The target is a stress responsive alpha/beta barrel protein from Actinomycetes, possibly one domain of a longer chain. Its site spans helical surface and neighbouring strands.

Target sequence: MISHLAVFRWHDDVDPADVERLCAALATLPAQIPELASYRFGPDLGLRAGNADFGVLAQLPDAAAVATYLDHPAHQDVVRTFTSVMVAQRATVQFVSG

The starting binder is a nanobody: QVQLQESGGGLVQAGGSLRLSCAASGTISDIALAGWYRQAPGKEREFVATITRRGYDYYADSVKGRFTISRDNAKNTVYLQMNSLKPEDTAVYYCAVSLDIYSGDYYWGQGTQVTVSS

This is the structural model for those sequences.
Amino acid sequence: MISHLAVFRWHDDVDPADVERLCAALATLPAQIPELASYRFGPDLGLRAGNADFGVLAQLPDAAAVATYLDHPAHQDVVRTFTSVMVAQRATVQFVSG
Amino acid sequence: QVQLQESGGGLVQAGGSLRLSCAASGTISDIALAGWYRQAPGKEREFVATITRRGYDYYADSVKGRFTISRDNAKNTVYLQMNSLKPEDTAVYYCAVSLDIYSGDYYWGQGTQVTVSS
């Protein structure tokens, strides 16, 4: 099992309604991308100073499934519609899990 | 737990309209996200529309401007108004709900058939 973790910091003009719309769009992906074994996302809880604003955690069986997810048209539509205009900074990592 | 029952499907001429309903057991206020998906024979399941508890809707490009999702919390019901129907809209339509907007873990209905004839 591979975890793909993405962490975002927003532009200053992103508001909670924008984040809720992004969440609704991300939530459509598991039904469209059967390779997703687990999919979780959400805003930072604000528990520590210096945290980013949002996280996405995808779990996939192998590297080919990671590529299928990242290149999937539904995922690319979410990126074009939301994250490309909301995200000021991003970091990603894939690691062996579970 | 949540159980879902779709209704309102049927046969309609191209250009016509249908309204799908999805009755949820339990209170609709526990549902963070409701949506409609569809699957034609031999094809993968396709996203149609979602709506959050606060009323923020999101649509697939193929239905934007023609379909409208809504929810009625007093009736524990989610609706899909389908206008200007085309033969390519023919599919089994599934209602899906999630109790958590931060995941795509859905409860699914049994589906209702929509057939659009030319």
């Amino acid at each position: 099992m591979i975890s793909h973790l993405a962490v975002f910091r927003w532009h200053d003009d992103v508001d909670p309604a924008d984040v809720e719309r992004l969440c609704a769009a991300l939530a459509t992906l598991p039904a469209q991308i059967p390779e997703l074994a687990s999919y979780r996302f959400g805003p930072d809880l604000g528990l520590r100073a210096g945290n980013a604003d949002f996280g996405v955690l995808a779990q996939l069986p192998d590297a080919a499934a990671v590529a299928t997810y990242l290149d999937h048209p539904a995922h690319q539509d979410v990126v074009r519609t939301f994250t490309s205009v909301m995200v000021a900074q991003r970091a990603t990592v894939q690691f062996v899990s579970g | 737990q949540v159980q879902l029952q779709e209704s309102g499907g049927g046969l309609v001429q191209a250009g016509g309209s249908l309204r799908l309903s999805c009755a949820a057991s339990g209170t609709i206020s526990d549902i963070a996200l409701a949506g409609w998906y569809r699957q034609a024979p031999g094809k993968e399941r396709e996203f149609v529309a979602t709506i959050t508890r606060r009323g923020y809707d999101y649509y697939a490009d193929s239905v934007k401007g023609r379909f409208t999702i809504s929810r009625d919390n007093a009736k524990n019901t989610v609706y899909l108004q389908m206008n200007s129907l085309k033969p390519e809209d023919t599919a089994v339509y599934y209602c899906a709900v999630s109790l958590d907007i931060y995941s795509g873990d859905y409860y699914w209905g049994q589906g209702t058939q929509v057939t659009v004839s030319s």

Residues are numbered sequentially along each chain, without an antibody numbering scheme. Structures and outcomes are computed rather than measured, with binding changes reflecting how a structure prediction model scores each interface. Each mutant is built from and compared with the reference, the best design so far. All edits are to the binder.

## Mutant 1: position 102

With histidine in place of Tyr102 in CDR3, the rank is about the same. Histidine loses the target's Cys23 but still lies against Phe41, Gly42 and Pro43, keeping the backbone hydrogen bond to Phe41 and adding another. A smaller ring apparently suffices. Tyrosine stays.

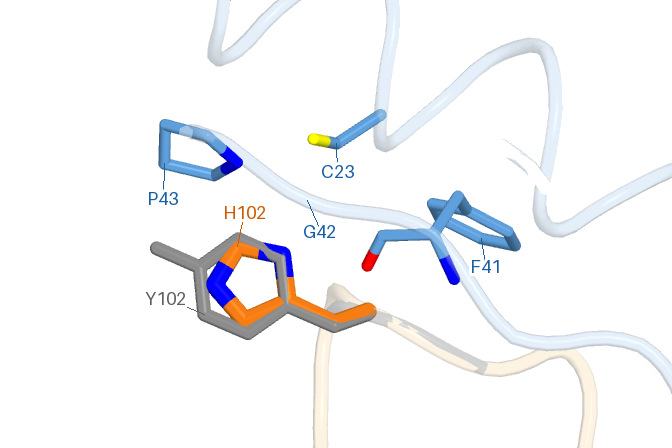
Histidine (orange) in place of Tyr102 (gray), with target Cys23, Phe41, Gly42 and Pro43 (blue). Throughout, dashed lines are the polar contacts of just the one model drawn; the text counts only contacts that most of the models share.

## Mutant 2: positions 54 and 103

Serine in place of Arg54 in CDR2 and asparagine in place of Ser103 in CDR3 leave predicted binding essentially unchanged. A hydrogen bond from serine replaces the salt bridge to target Glu20, while asparagine rests against target Arg40 as its predecessor does. Neither edit is kept.

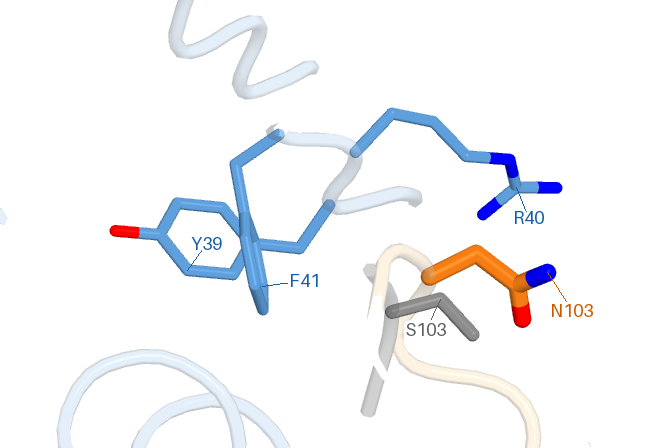
Asparagine in place of Ser103, with target Tyr39, Arg40 and Phe41.

## Mutant 3: positions 32 and 101

Given glutamate in place of Ala32 in CDR1 and leucine in place of Ile101 in CDR3, the binder is predicted to bind better. Position 32 has no stable contact either way, and leucine keeps target Glu20 while losing Cys23. The contacts do not explain the gain, and neither edit can be credited alone. Both enter the reference.

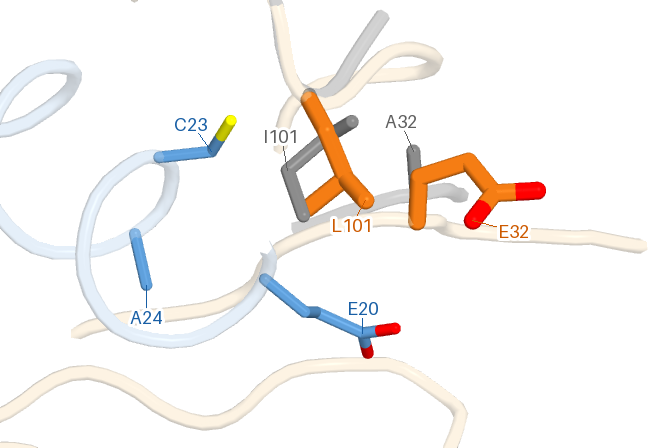
Leucine in place of Ile101 and glutamate in place of Ala32, with target Glu20, Cys23 and Ala24.

## Mutant 4: positions 58 and 106

Proline in place of Tyr58 in CDR2, with asparagine in place of Tyr106 in CDR3, ranks lower. Proline gives up the packing against target Ala25, Thr28 and Phe82. Asparagine only grazes target Ala27, whose backbone the tyrosine hydrogen-bonds. Either loss could matter, as could proline's constraint on the backbone. Both edits are dropped.

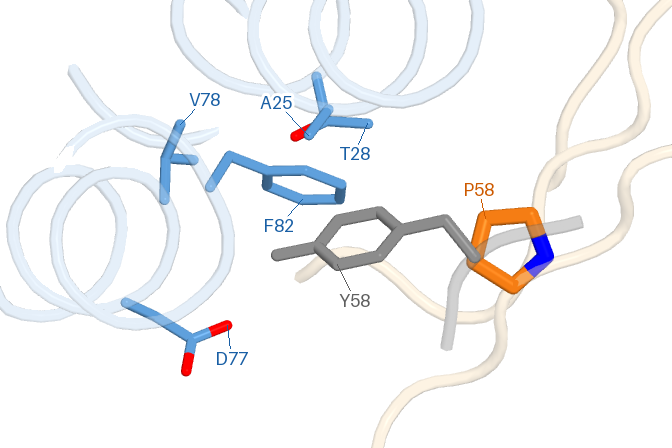
Proline in place of Tyr58, with target Ala25, Thr28 and Phe82.

## Mutant 5: position 54

Glutamine in place of Arg54 is inferior by the score. It touches target Glu20 but forms neither arginine's salt bridge nor serine's hydrogen bond, suggesting that this carboxylate needs a polar partner as well as packing. Arginine stays.

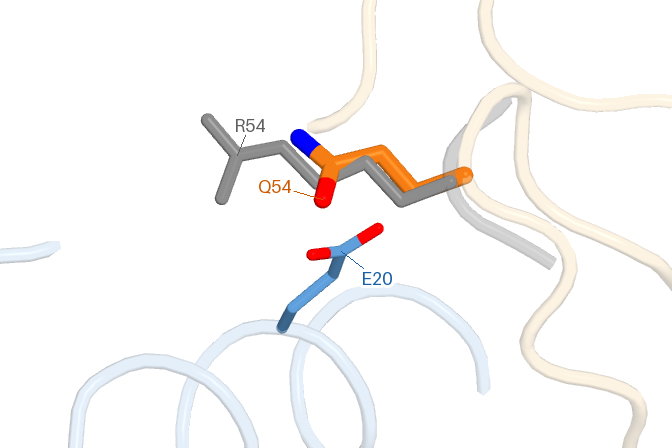
Glutamine in place of Arg54, with target Glu20.

## Mutant 6: positions 102 and 104

With tryptophan in place of Tyr102 and leucine in place of Gly104, both in CDR3, the mutant is predicted to bind far worse. Leucine reaches target Pro30 and Tyr39, but tryptophan loses Gly42 and the backbone hydrogen bond to Phe41. The binder's Ser103 and Asp105 also let go of target Arg40. The added bulk probably displaces the loop from the strand. Neither edit is kept.

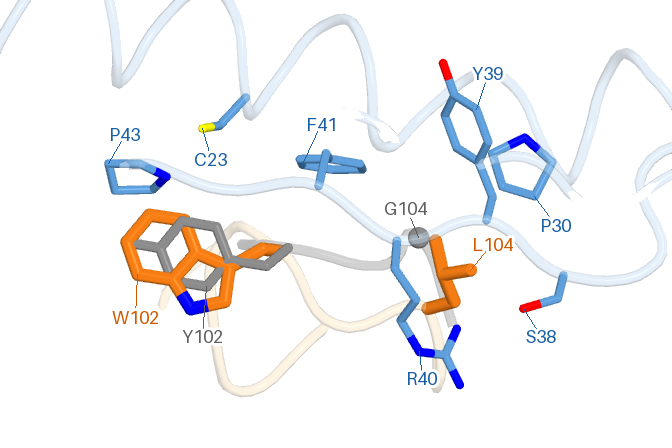
Tryptophan in place of Tyr102 and leucine in place of Gly104, with target Pro30, Tyr39, Arg40 and Phe41.

## Mutant 7: positions 33 and 58

Methionine in place of Leu33 in CDR1 and arginine in place of Tyr58 lower the rank. Methionine extends from target Ala24 to Ala27, and arginine trades Thr28 and Phe82 for a salt bridge with Asp77. The binder's Thr52 and Tyr56 lose packing against target Glu20, so the new contacts may come at the cost of CDR2's fit. The reference stands.

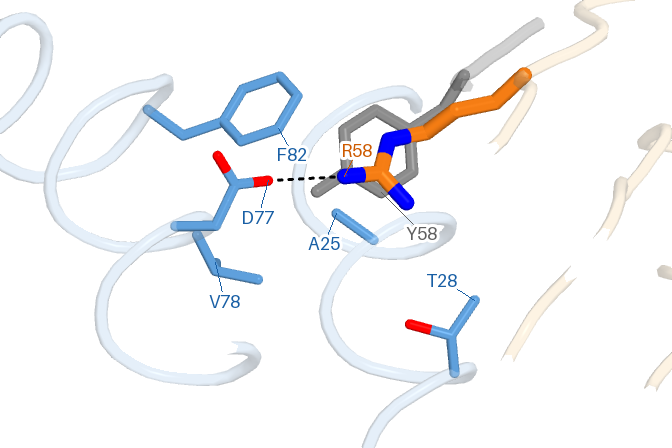
Arginine in place of Tyr58, with target Ala25, Thr28, Asp77 and Phe82.

## Mutant 8: positions 58 and 105

Methionine in place of Tyr58, with tyrosine in place of Asp105 in CDR3, scores about level. Methionine holds only target Ala25, and the new tyrosine finds no lasting contact to replace the salt bridge with target Arg40. Neither that bridge nor the ring at 58 appears indispensable. The edits are not carried forward.

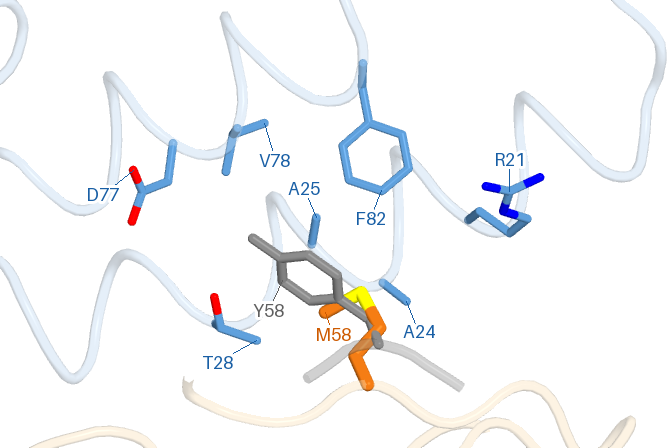
Methionine in place of Tyr58, with target Ala25, Thr28 and Phe82.

## Mutant 9: position 56

Isoleucine in place of Tyr56 in CDR2 is superior by the score. Both side chains lie against target Ala17, Glu20 and Arg21, so no new partner explains the gain. A compact aliphatic group may fit this helix surface more closely than a ring. Ile56 joins the reference.

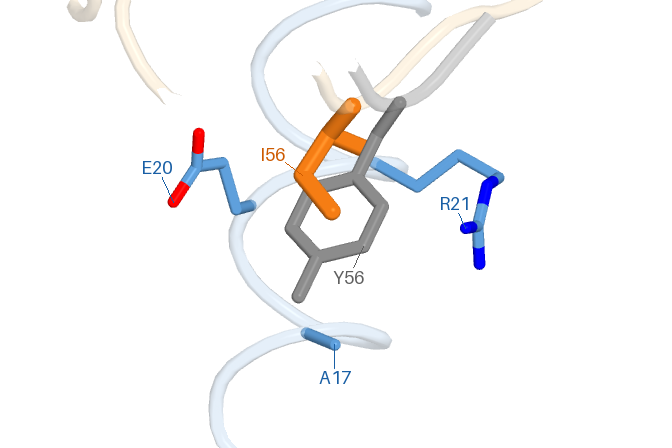
Isoleucine in place of Tyr56, with target Ala17, Glu20 and Arg21.

## Mutant 10: position 54

Serine in place of Arg54, now on its own, makes little difference to the rank. Its hydroxyl again hydrogen-bonds to target Glu20, apparently making up for the lost salt bridge. The reference is unchanged.

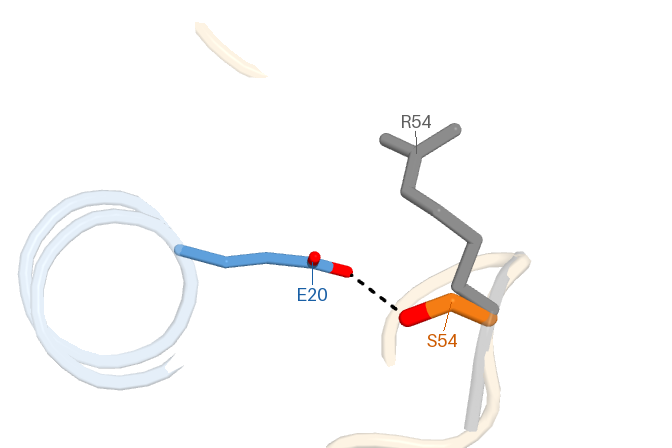
Serine in place of Arg54, with target Glu20.

## Mutant 11: positions 34 and 54

Combining methionine in place of Ala34 in CDR1 with serine in place of Arg54 gives a mutant predicted to bind better. Serine makes the same bond to target Glu20 as in mutant 10, which points to methionine as the source of the gain, at least alongside Ser54. Position 34 has no consistent target contact before or after, so it may act by supporting the binder's loops. Both edits are kept.

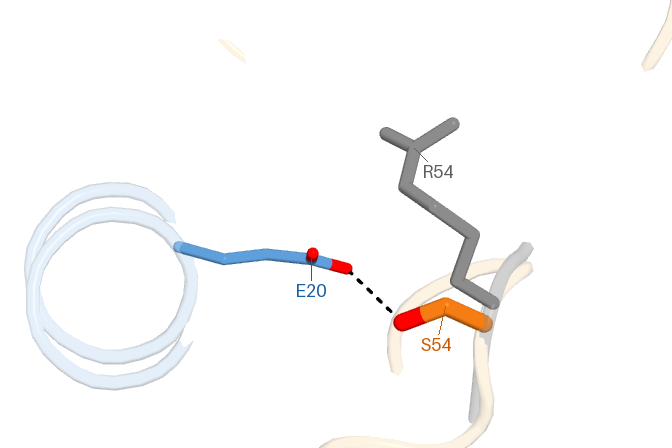
Serine in place of Arg54, with target Glu20.

## Mutant 12: positions 52 and 102

Arginine in place of Thr52 in CDR2 and arginine in place of Tyr102 rank far lower. The edits remove a hydroxyl bonded to target Glu20 and the ring lying over Cys23, Phe41, Gly42 and Pro43. Long, charged side chains may not fit, but the complex cannot be modelled reliably, so their contacts are unknown. Both are discarded.

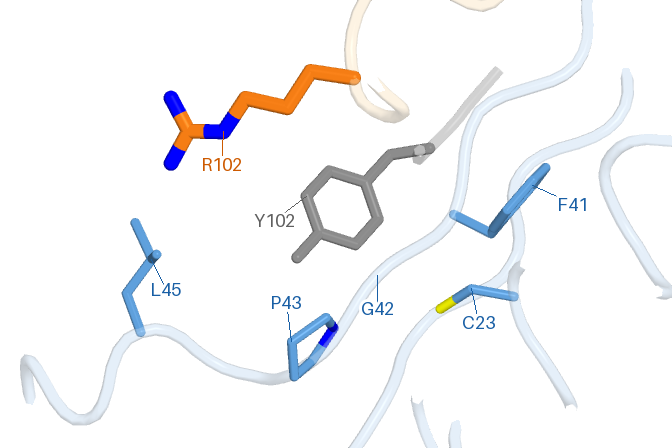
Arginine in place of Tyr102, laid onto the reference's pose, with target Cys23, Phe41, Gly42 and Pro43.

## Mutant 13: positions 50 and 57

With glutamine in place of Thr50 and isoleucine in place of Asp57, both in CDR2, the design is far inferior by the score. Glutamine swaps packing on target Ala24 for a hydrogen bond to its backbone, and the binder's Leu33 loses Ala24 too. The backbone hydrogen bond between position 57 and target Arg21 disappears. CDR2 seems to sit less well on the helix, and the reference stands.

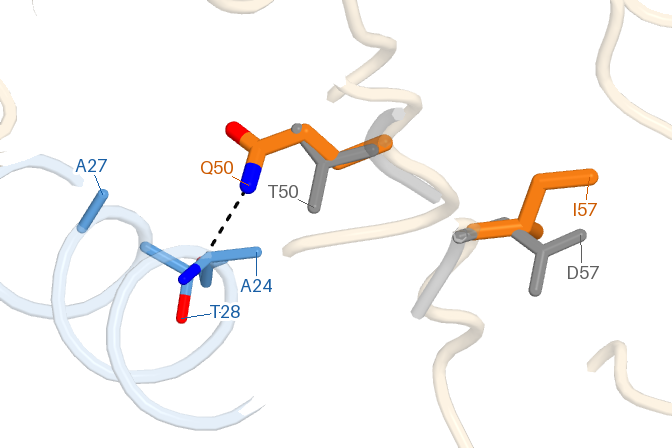
Glutamine in place of Thr50 and isoleucine in place of Asp57, with target Ala24, Ala27 and Thr28.

## Mutant 14: positions 54 and 56

Arginine in place of Ser54 and tyrosine in place of Ile56, the starting residues, are predicted to bind worse. Arginine now touches target Glu20 without a salt bridge. Tyrosine keeps isoleucine's partners, but the binder's Asp57 loses its bond to target Arg21. The result agrees with mutant 9, though either edit may contribute. Ser54 and Ile56 stay.

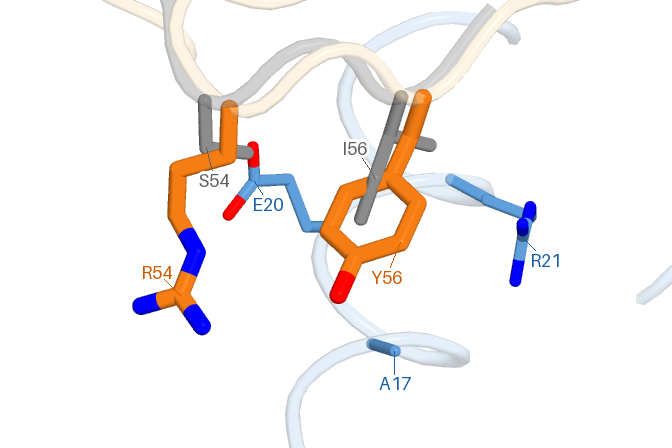
Tyrosine in place of Ile56 and arginine in place of Ser54, with target Ala17, Glu20 and Arg21.

## Mutant 15: positions 101 and 105

Histidine in place of Leu101, with proline in place of Asp105, ranks far lower. Leucine packs against target Glu20 and Cys23 in this reference, whereas histidine only brushes Cys23, Ala27 and Phe41. Proline loses the salt bridge to target Arg40. Mutant 8 tolerates that loss, so poorer packing or a distorted CDR3 is the likelier cause. Neither edit is kept.

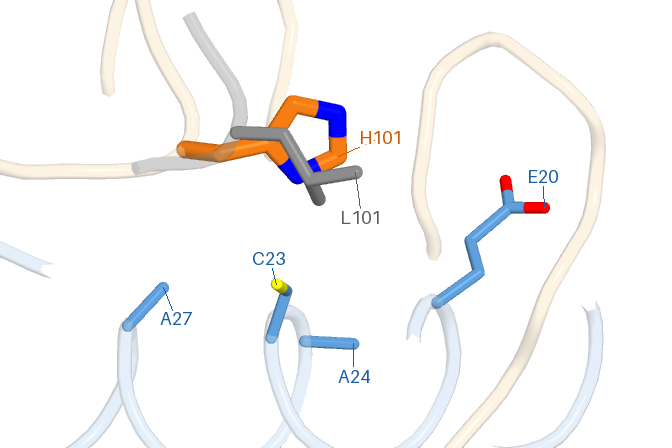
Histidine in place of Leu101, with target Glu20, Cys23, Ala24 and Ala27.

## Mutant 16: positions 54 and 104

Aspartate in place of Ser54 and serine in place of Gly104 make predicted binding far worse. Aspartate replaces the hydrogen bond to target Glu20 with a nearby negative charge, which should repel it. Serine presses against target Pro30, which glycine hardly reaches, and may crowd the loop. Both edits are dropped.

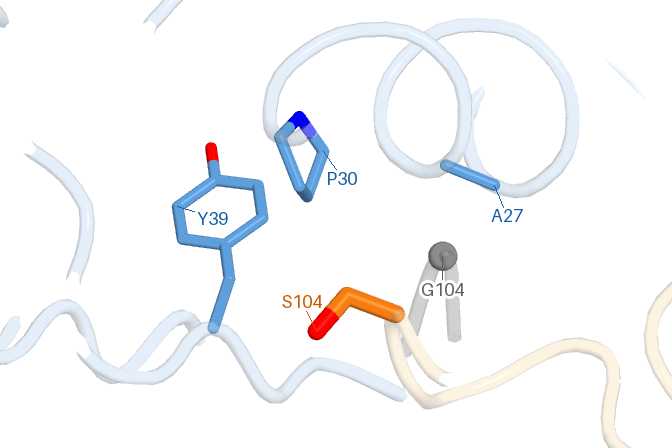
Serine in place of Gly104, with target Ala27, Pro30 and Tyr39.

## The best design

Mutant 11 is the best overall, ranking far above the start with a confidently predicted interface. It carries Glu32, Met34, Ser54, Ile56 and Leu101.

Final sequence: QVQLQESGGGLVQAGGSLRLSCAASGTISDIELMGWYRQAPGKEREFVATITRSGIDYYADSVKGRFTISRDNAKNTVYLQMNSLKPEDTAVYYCAVSLDLYSGDYYWGQGTQVTVSS

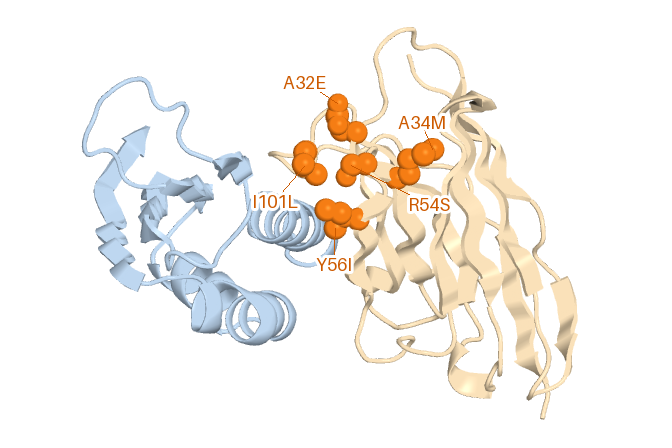
The final complex, with the target pale blue, the binder pale orange and the changed side chains as orange spheres.

## What the target wants

The predictions favor a binder that covers the helix face and reaches the adjacent strand. Target Glu20 is best met by hydroxyls at binder positions 52 and 54, although arginine at 54 serves when it forms a salt bridge. Isoleucine is preferred to tyrosine at 56, with Leu33, Thr50, Asp57, Tyr58, Leu101 and Tyr106 also seated along the helix. Framework Tyr37, Phe47 and Trp108 cover target Thr28, Ala31 and Gln32.

At the strand, the predictions favor tyrosine or histidine at binder position 102, preserving the backbone bond to target Phe41, and glycine at 104. Methionine at 34 helps without evident contact, while Asp105's salt bridge appears optional.

Glutamine at 54 is disfavored on its own. From paired edits, and so less certainly, the things to avoid are a negative charge beside target Glu20, long side chains at binder positions 50 and 52, tryptophan or arginine at 102, any side chain at 104, and proline at 58 or 105.